# A minibinder and an RlpA-like barrel

The target was the RlpA-like double-psi beta-barrel domain-containing protein from Mucorales.

Target sequence: MRKRGGKSSGSTSGSFSGTGTWFIPSTEGGSEGACGGNNKDNAPIVAMNKEQYGDTSSKSQWCGKKLKITSGGKSTTATVTDACPECKKGDLDLTTAVFKKLGDLDKGVLDITWEVAGDD

Starting binder sequence: GYKYVEYRPVRIGDRVILELIAYVDGVVIPVAVHEMPYNEEKILRAVRRFQKLNGIKEAYRIPQ

This is the structural model for those sequences.
Amino acid sequence: MRKRGGKSSGSTSGSFSGTGTWFIPSTEGGSEGACGGNNKDNAPIVAMNKEQYGDTSSKSQWCGKKLKITSGGKSTTATVTDACPECKKGDLDLTTAVFKKLGDLDKGVLDITWEVAGDD
Amino acid sequence: GYKYVEYRPVRIGDRVILELIAYVDGVVIPVAVHEMPYNEEKILRAVRRFQKLNGIKEAYRIPQ
């Protein structure tokens, strides 16, 4: 398949695009993350969309990976500890600690790109 | 955008099928179906996320 076969000219390996939203683990069913840990509200973590996460009753290949997340020229990192069953491929659900580094909480949503941070 | 959304959680064992129905000026638009573990907080999280994505202020639960 040609480089253009990925449908984005200049697409980088392992880069994804989607919508970032925010959640609060303690009040939105996220305290016990799909990766098996206890998620604190102020932790720099993300819930991976179900389409990439896979079987949410099991630990995913994504669990524990750090992602570099970019929006509007700002970047931050966060660790995958949970799954977002309502999210589509490329989407991430972010704790407020992560979302606030990229944009104002009152916007509710961000356009994001992301990739595995420091991978290999 | 949508003025409100209705959501119908349909429980099947330890899972739920969550249906979202959006109305715009009287037009019914079936807009999303999600499968997730049965958990009331997770159901409401999914509805709130849909509201954020679409600028919706009101959401109403309807029975299965």

The structures described here were predicted by computer, and every outcome was calculated from their interfaces, not measured.

## The third strand, away from the target

In the first mutant, the binder's proline 30 was changed to aspartate, and predicted affinity was much higher than for the starting design. Neither residue made a lasting contact with the target from this site on the third strand. Elsewhere, the binder's Leu53 loosened its contact with target Thr19, which did not explain the gain. The mutant became the current lead.

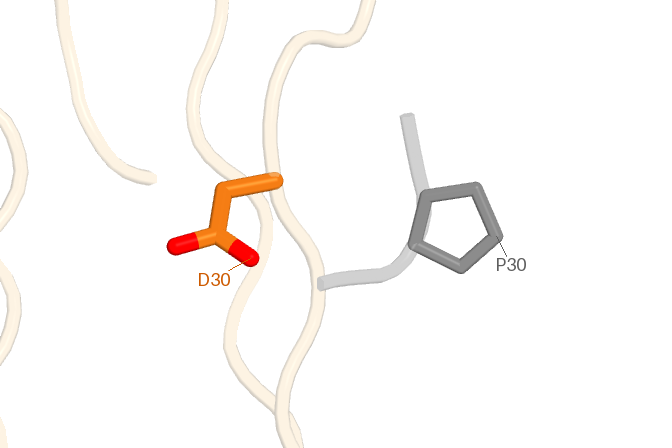
Proline 30 to aspartate is shown with the old binder laid onto the new pose, the old side chain gray and the new one orange; target residues, blue in other close-ups, are too distant to appear. The close-ups each come from a single predicted structure, whose polar contacts are dashed; the text goes by what most predictions agree on, which may be fewer bonds.

## The helix and its neighbours

Changing arginine 45 to histidine made the modelled interface deteriorate sharply. From the binder's helix, Arg45 had rested against target Phe23 and Glu28 and formed salt bridges with target Glu86 and Asp93. Histidine preserved the packing but replaced the salt bridges with hydrogen bonds. Since histidine is shorter and usually neutral, the result suggested that this acidic patch favored the reach and positive charge of arginine.

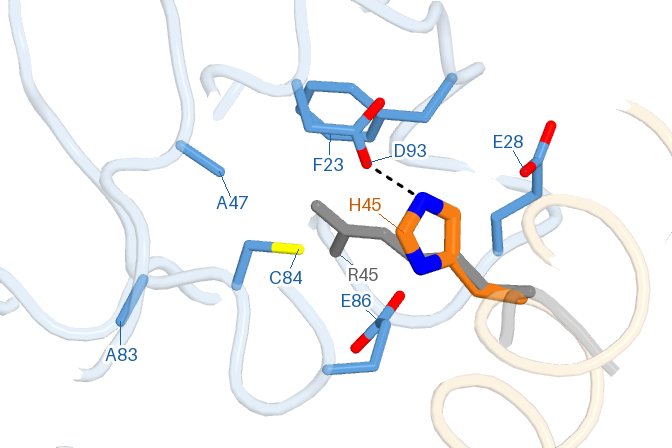
Arginine 45 to histidine is shown among target residues including Phe23, Glu28, Glu86 and Asp93.

The substitution of glutamate 41 to lysine gave a mutant predicted to bind more weakly than the current lead. Both helix residues lay against target Thr27 and Glu28, but the hydrogen bond to the target backbone moved from Gly29 to Ser26. A positive charge near Glu28 was evidently not enough to help, and losing the Gly29 bond may have been costly in this sequence context.

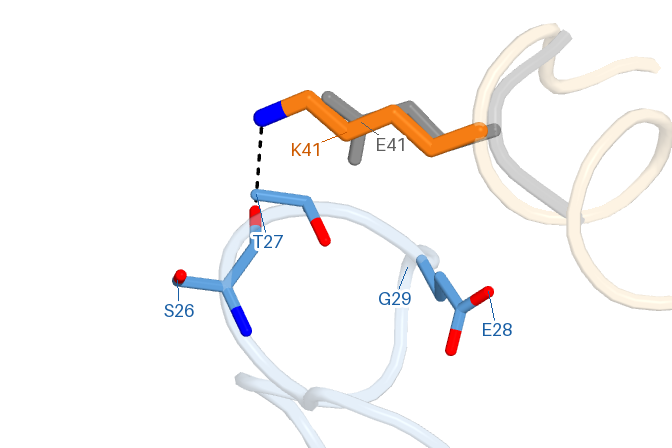
Glutamate 41 to lysine appears beside target Ser26, Thr27, Glu28 and Gly29.

With lysine 42 changed to asparagine, predicted affinity was far lower. Lys42 had touched target Gly29 and hydrogen-bonded to its backbone, whereas the mutant could not be placed reliably on the target. Asparagine is shorter and uncharged, so length or positive charge may have mattered at this helix position.

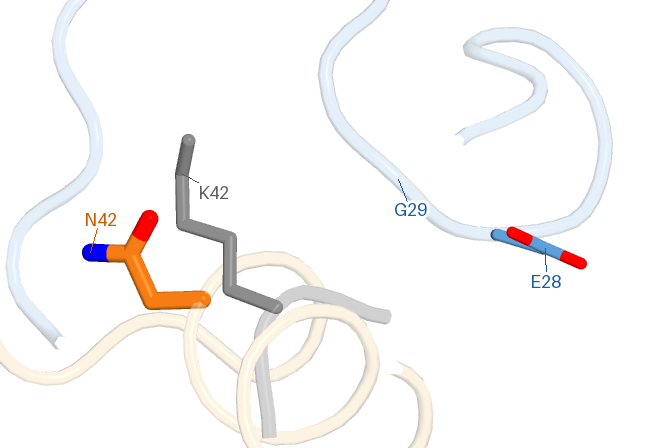
Lysine 42 to asparagine is drawn with target Glu28 and Gly29.

The next mutant combined asparagine 39 to phenylalanine, arginine 45 to proline, alanine 46 to tyrosine and leucine 53 to phenylalanine. It was expected to be a much weaker binder, and its position on the target was uncertain. In the current lead, the loop residue Asn39 and the helix residue Leu53 only grazed the target, while Ala46 sat against target Glu86. Proline could not supply the salt bridges of Arg45 and tends to break helices, and tyrosine may have crowded Glu86, but these effects could not be separated.

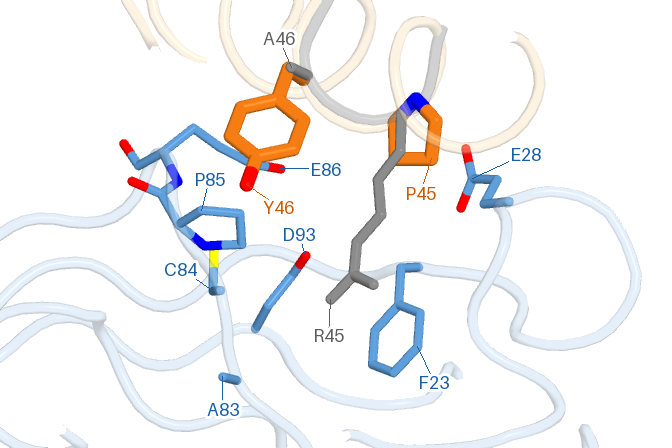
Arginine 45 to proline and alanine 46 to tyrosine are overlaid on the earlier pose, near target Phe23, Glu28, Glu86 and Asp93.

Glutamate 35 to phenylalanine, methionine 36 to alanine, arginine 45 to methionine and alanine 46 to leucine together lowered predicted affinity greatly. No dependable binding geometry emerged. On the binder's third strand, Glu35 had only brushed target Pro85, and Met36 had no persistent partner in the current lead. The helix substitutions were therefore the more obvious suspects, since they put uncharged, hydrophobic side chains where the binder had faced target Glu86 and Asp93.

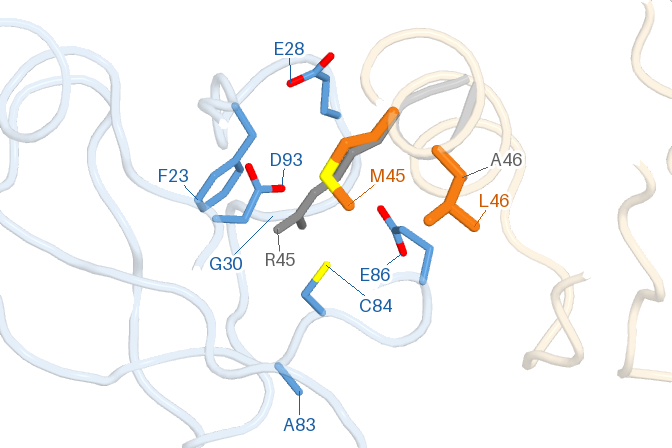
Arginine 45 to methionine and alanine 46 to leucine are overlaid on the earlier pose, with target Phe23, Glu28, Glu86 and Asp93.

A mutant carrying glutamate 41 to leucine, lysine 42 to histidine and leucine 53 to proline was predicted to bind far more weakly. Its contacts could not be assigned with confidence. The binder's Glu41 and Lys42 had each hydrogen-bonded to the backbone of target Gly29, so the substitutions may have loosened that attachment while proline disturbed the other end of the helix.

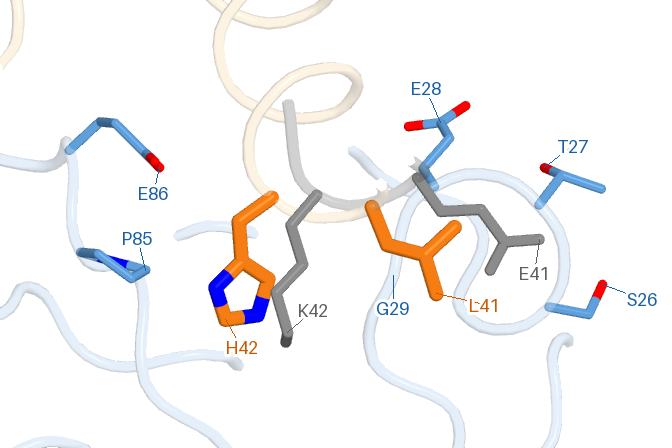
Glutamate 41 to leucine and lysine 42 to histidine appear with target Ser26 through Gly29, Pro85 and Glu86.

When methionine 36 to isoleucine, glutamate 41 to leucine, lysine 42 to glutamine and arginine 49 to leucine were combined, the modelled interface deteriorated severely. The binder's Arg49 had lain against target Thr21, Glu86 and Cys87, hydrogen-bonded to the Glu86 backbone and paired with Asp91. A leucine side chain could offer none of those polar interactions. With several substitutions and no trustworthy placement of the mutant, its share of the loss remained unknown.

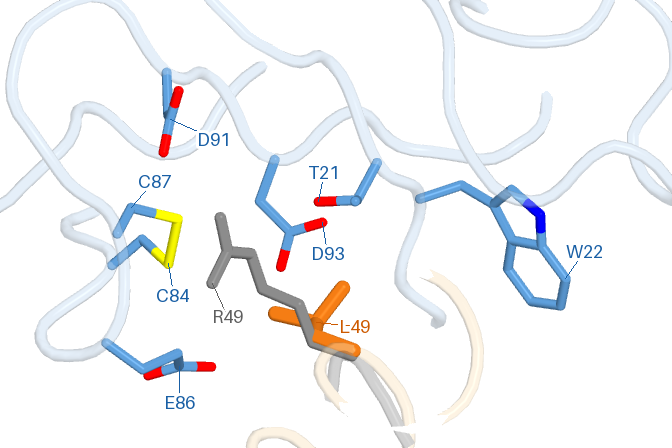
Arginine 49 to leucine is overlaid on the earlier pose, near target Thr21, Glu86, Cys87 and Asp91.

Glutamate 41 to lysine, lysine 42 to arginine and leucine 44 to isoleucine came next, and the modelled interface improved. Where the binder's Lys42 had met target Gly29, Arg42 formed a salt bridge with Asp82 and a hydrogen bond to the Ala83 backbone. Binder Lys41 again bonded to the backbone of target Ser26, and position 44 still had no regular partner. Elsewhere, binder Met36 settled against target Pro85, while binder Arg45 gained a bond to the target's Gly29 backbone and lost its salt bridge with Glu86.

Because Lys41 alone had been unfavorable, the gain presumably depended on its companions. Arginine's broad guanidinium group, able to engage a carboxylate and a backbone carbonyl together, offered a plausible explanation, although Arg42 was never tested alone. All three substitutions passed into the current lead.

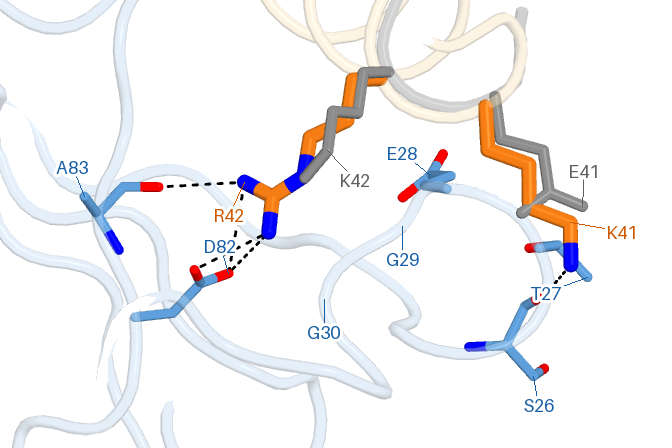
Glutamate 41 to lysine and lysine 42 to arginine are shown with target Ser26 through Gly30, Asp82 and Ala83.

## Along the helix, from Glu28 to Trp22 of the target

Methionine 36 to glutamine, arginine 45 to glutamine and arginine 48 to glutamine yielded a much lower predicted affinity than that of the current lead. Binder Gln45 and Gln48 still touched target Glu28, but the salt bridges from position 45 to Asp82 and Asp93, and from position 48 to Glu28, disappeared. Position 45 also let go of target Phe23 and Gly29. Nearby, binder Lys41 shifted from target Thr27 and Glu28 to Gly29, and binder Arg42 lost its bond to Ala83. On the strand, Gln36 kept target Pro85 and added Lys50. The pattern suggested that neutral amides were poor replacements for the helix charges.

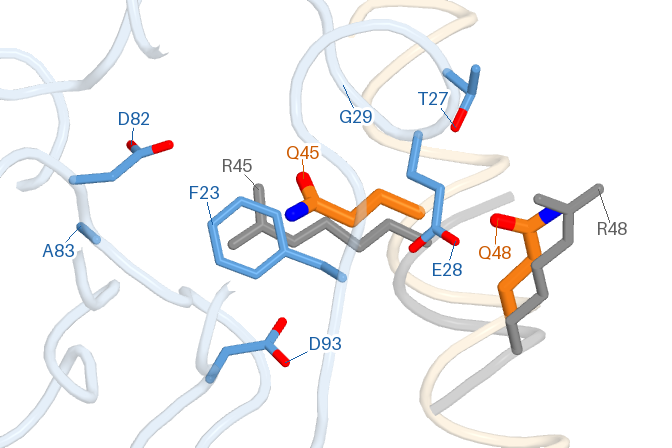
Arginine 45 to glutamine and arginine 48 to glutamine appear with target Phe23, Glu28, Asp82 and Asp93.

The mutant with lysine 41 to threonine, arginine 42 to tyrosine and arginine 45 to tyrosine was expected to be a far weaker binder. It found no well-defined position on the target. The replaced residues had bonded to the target backbone at Ser26, Ala83 and Gly29, and the arginines had paired with its aspartates. Tyrosine can donate a hydrogen bond, but its bulky, neutral ring probably suited those acids poorly.

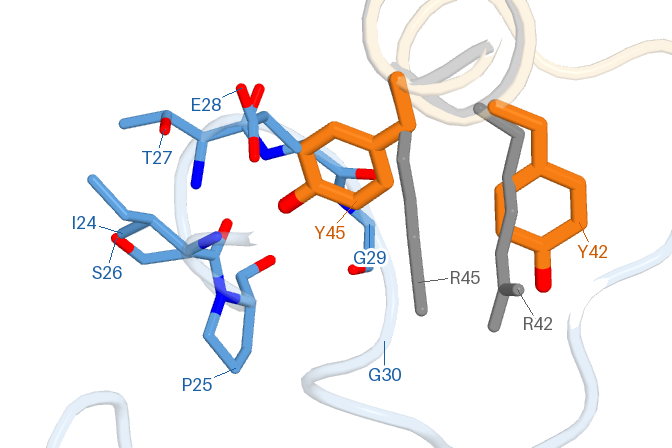
Arginine 42 to tyrosine and arginine 45 to tyrosine are overlaid on the earlier pose, beside target Ile24 through Gly30.

After arginine 42 to proline, arginine 49 to histidine, lysine 52 to serine and leucine 53 to isoleucine, predicted affinity fell steeply. The binder's Lys52 had hydrogen-bonded to the backbone of target Trp22 and leaned on Trp22 and Gly108, a reach that serine was unlikely to match. The arginines that paired with target Asp82 and Asp91 were also gone, and a proline had entered the helix. The modelled complex was too uncertain to reveal any replacement contacts.

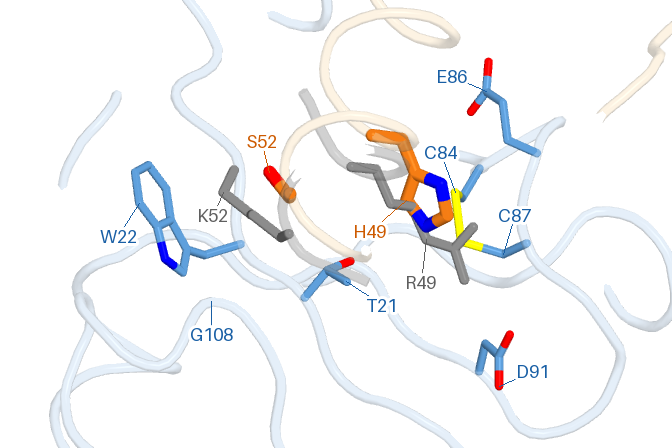
Arginine 49 to histidine and lysine 52 to serine are drawn with target Thr21, Trp22, Glu86, Asp91 and Gly108.

## The strand and helix around the target's Pro85 and Glu86

Histidine 34 to leucine, arginine 49 to alanine and leucine 53 to phenylalanine produced a mutant predicted to bind much more weakly. Its orientation on the target was unresolved. Binder His34 and Arg49 had approached target Glu86 from the strand and helix respectively. Alanine could neither span that distance readily nor pair with target Asp91, a likely but unproven source of the loss.

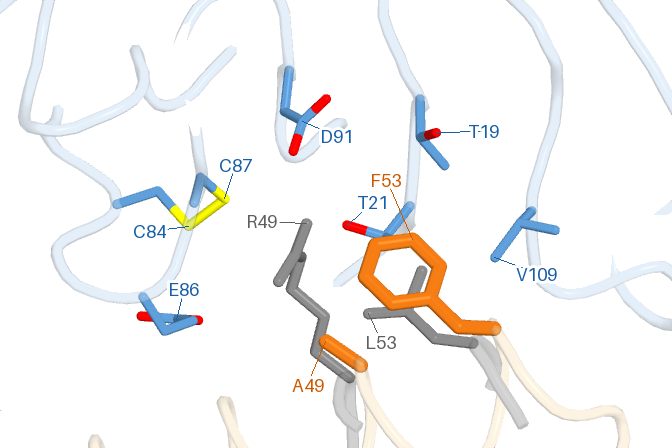
Arginine 49 to alanine and leucine 53 to phenylalanine appear with target Thr19, Thr21, Glu86, Asp91 and Val109.

Changing histidine 34 to tyrosine left predicted affinity essentially unchanged. Either ring rested against target Glu86, suggesting that this strand position accepted both. The current lead kept its histidine.

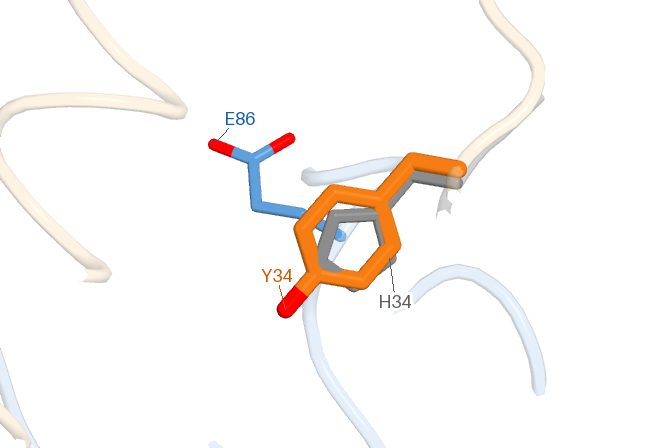
Histidine 34 to tyrosine is shown beside target Glu86.

With lysine 41 to methionine, arginine 48 to lysine and lysine 52 to tyrosine, the modelled interface deteriorated greatly. No reliable arrangement of the complex was found. The binder's original lysines had bonded to the target backbone at Ser26 and Trp22, and Arg48 had paired with target Glu28. Position 48 kept its charge, but the helix lost a positive group toward each end, which may have weakened its hold.

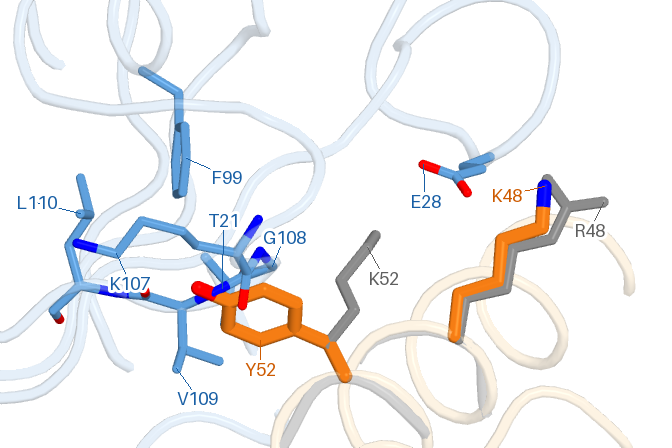
Arginine 48 to lysine and lysine 52 to tyrosine are overlaid on the earlier pose, near target Thr21, Glu28, Gly108 and Val109.

Another mutant joined glutamate 35 to aspartate, methionine 36 to leucine, arginine 45 to histidine and lysine 52 to glutamate, and was expected to be a much weaker binder. On the strand, Asp35 skimmed target Pro85 and Leu36 remained against it. Binder His45 hydrogen-bonded to target Asp93 but lacked arginine's salt bridges, while binder Glu52 kept target Gly108 and lost Trp22. New contacts from binder Arg42 to target Gly29 and from binder Arg48 to target Trp22 did not compensate. The result agreed with that for His45 alone, although the charge reversal at position 52 may have contributed.

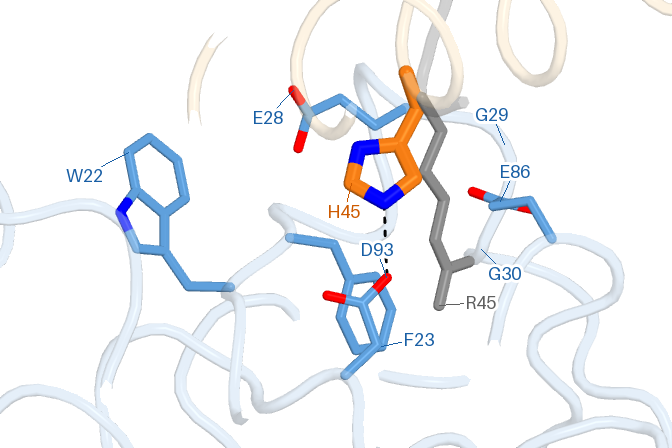
Arginine 45 to histidine is drawn among target Trp22, Phe23, Glu28, Glu86 and Asp93.

The combination of tyrosine 23 to phenylalanine, histidine 34 to tyrosine, methionine 36 to glutamine and alanine 59 to serine was predicted to bind more tightly. Binder positions 23 and 59, on the second and fourth strands, made no sustained target contact before or after. Tyr34 and Gln36 retained their predecessors' packing against target Glu86 and Pro85. The new interaction came from an unchanged binder loop residue, Tyr38, which now lay against Glu86 and hydrogen-bonded to it. The benefit may thus have been indirect, and no single substitution could be credited. All four were carried into the current lead.

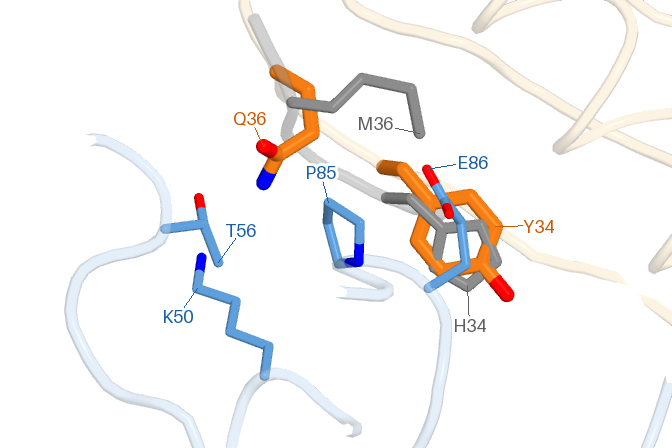
Histidine 34 to tyrosine and methionine 36 to glutamine appear with target Lys50, Thr56, Pro85 and Glu86.

Glutamine 36 to lysine lowered predicted affinity. The lysine formed a salt bridge with target Glu86 but gave up the contact with Pro85. An ion pair must repay the cost of displacing water from its charges, and this one was apparently worth less than the packing it replaced.

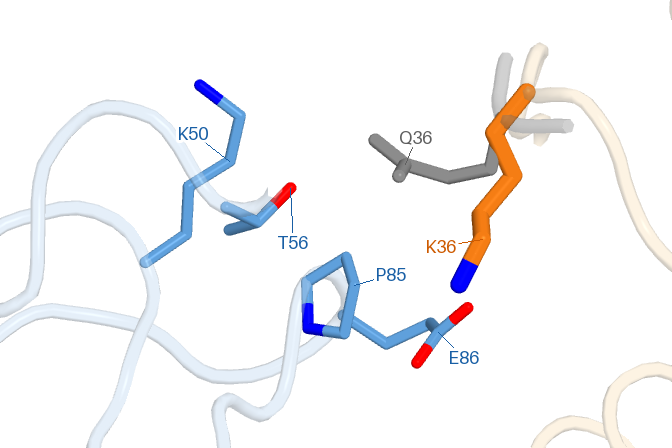
Glutamine 36 to lysine is shown with target Lys50, Thr56, Pro85 and Glu86.

When glutamine 36 was changed to phenylalanine, the modelled interface deteriorated. The ring maintained contact with target Pro85, and binder Arg49 gained packing against target Glu86, but binder Tyr38 lost both its hydrogen bond and its packing there. The bulkier side chain may have disturbed the neighbouring loop. The current lead retained Gln36.

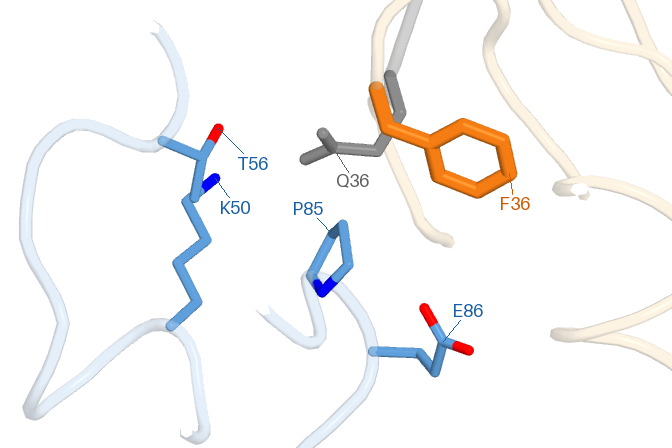
Glutamine 36 to phenylalanine is shown with target Lys50, Thr56, Pro85 and Glu86.

## What the predictions favored

The best design overall carried Phe23, Asp30, Tyr34, Gln36, Lys41, Arg42, Ile44 and Ser59 in place of the starting residues. Its interface was modelled with confidence, and its predicted affinity was far higher than at the start.

Final binder sequence: GYKYVEYRPVRIGDRVILELIAFVDGVVIDVAVYEQPYNEKRIIRAVRRFQKLNGIKESYRIPQ

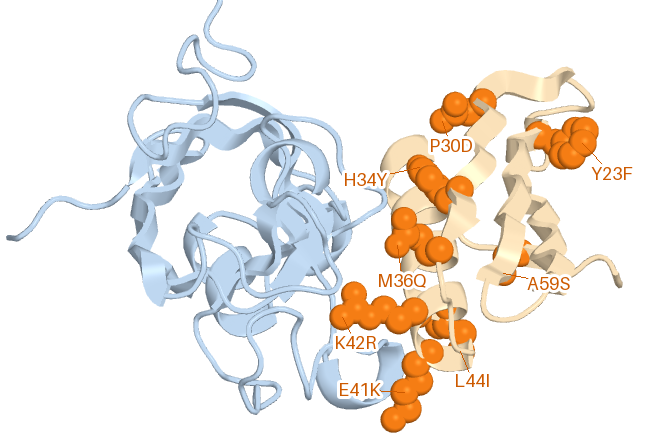
The whole final complex is shown with the target pale blue, the binder pale orange and the side chains that differ from the start as orange spheres.

The predictions favored a helix presenting long, positively charged side chains to the target's acids and exposed backbone. Binder Arg42 paired with target Asp82, Arg45 with Asp82 and Asp93, Arg48 with Glu28, and Arg49 with Asp91. On either side, binder Lys41 and Lys52 bonded to the target backbone at Ser26 and Trp22, although Lys41 was retained only alongside Arg42 and Ile44. Single substitutions supported a long, basic residue at positions 42 and 45, while the evidence for 48, 49 and 52 came from combined mutants.

Around target Pro85 and Glu86, the models preferred neutral binder residues: histidine or tyrosine at 34, glutamine at 36 and a hydrogen-bonding tyrosine at 38, with the small Ala46 close by. Aspartate at 30 was also strongly favored, for reasons the contacts did not reveal. The predictions argued against lysine or phenylalanine at 36 and against combinations that put proline in the helix or bulk at 46. Most consistently, they disfavored exchanging the helix arginines for neutral side chains.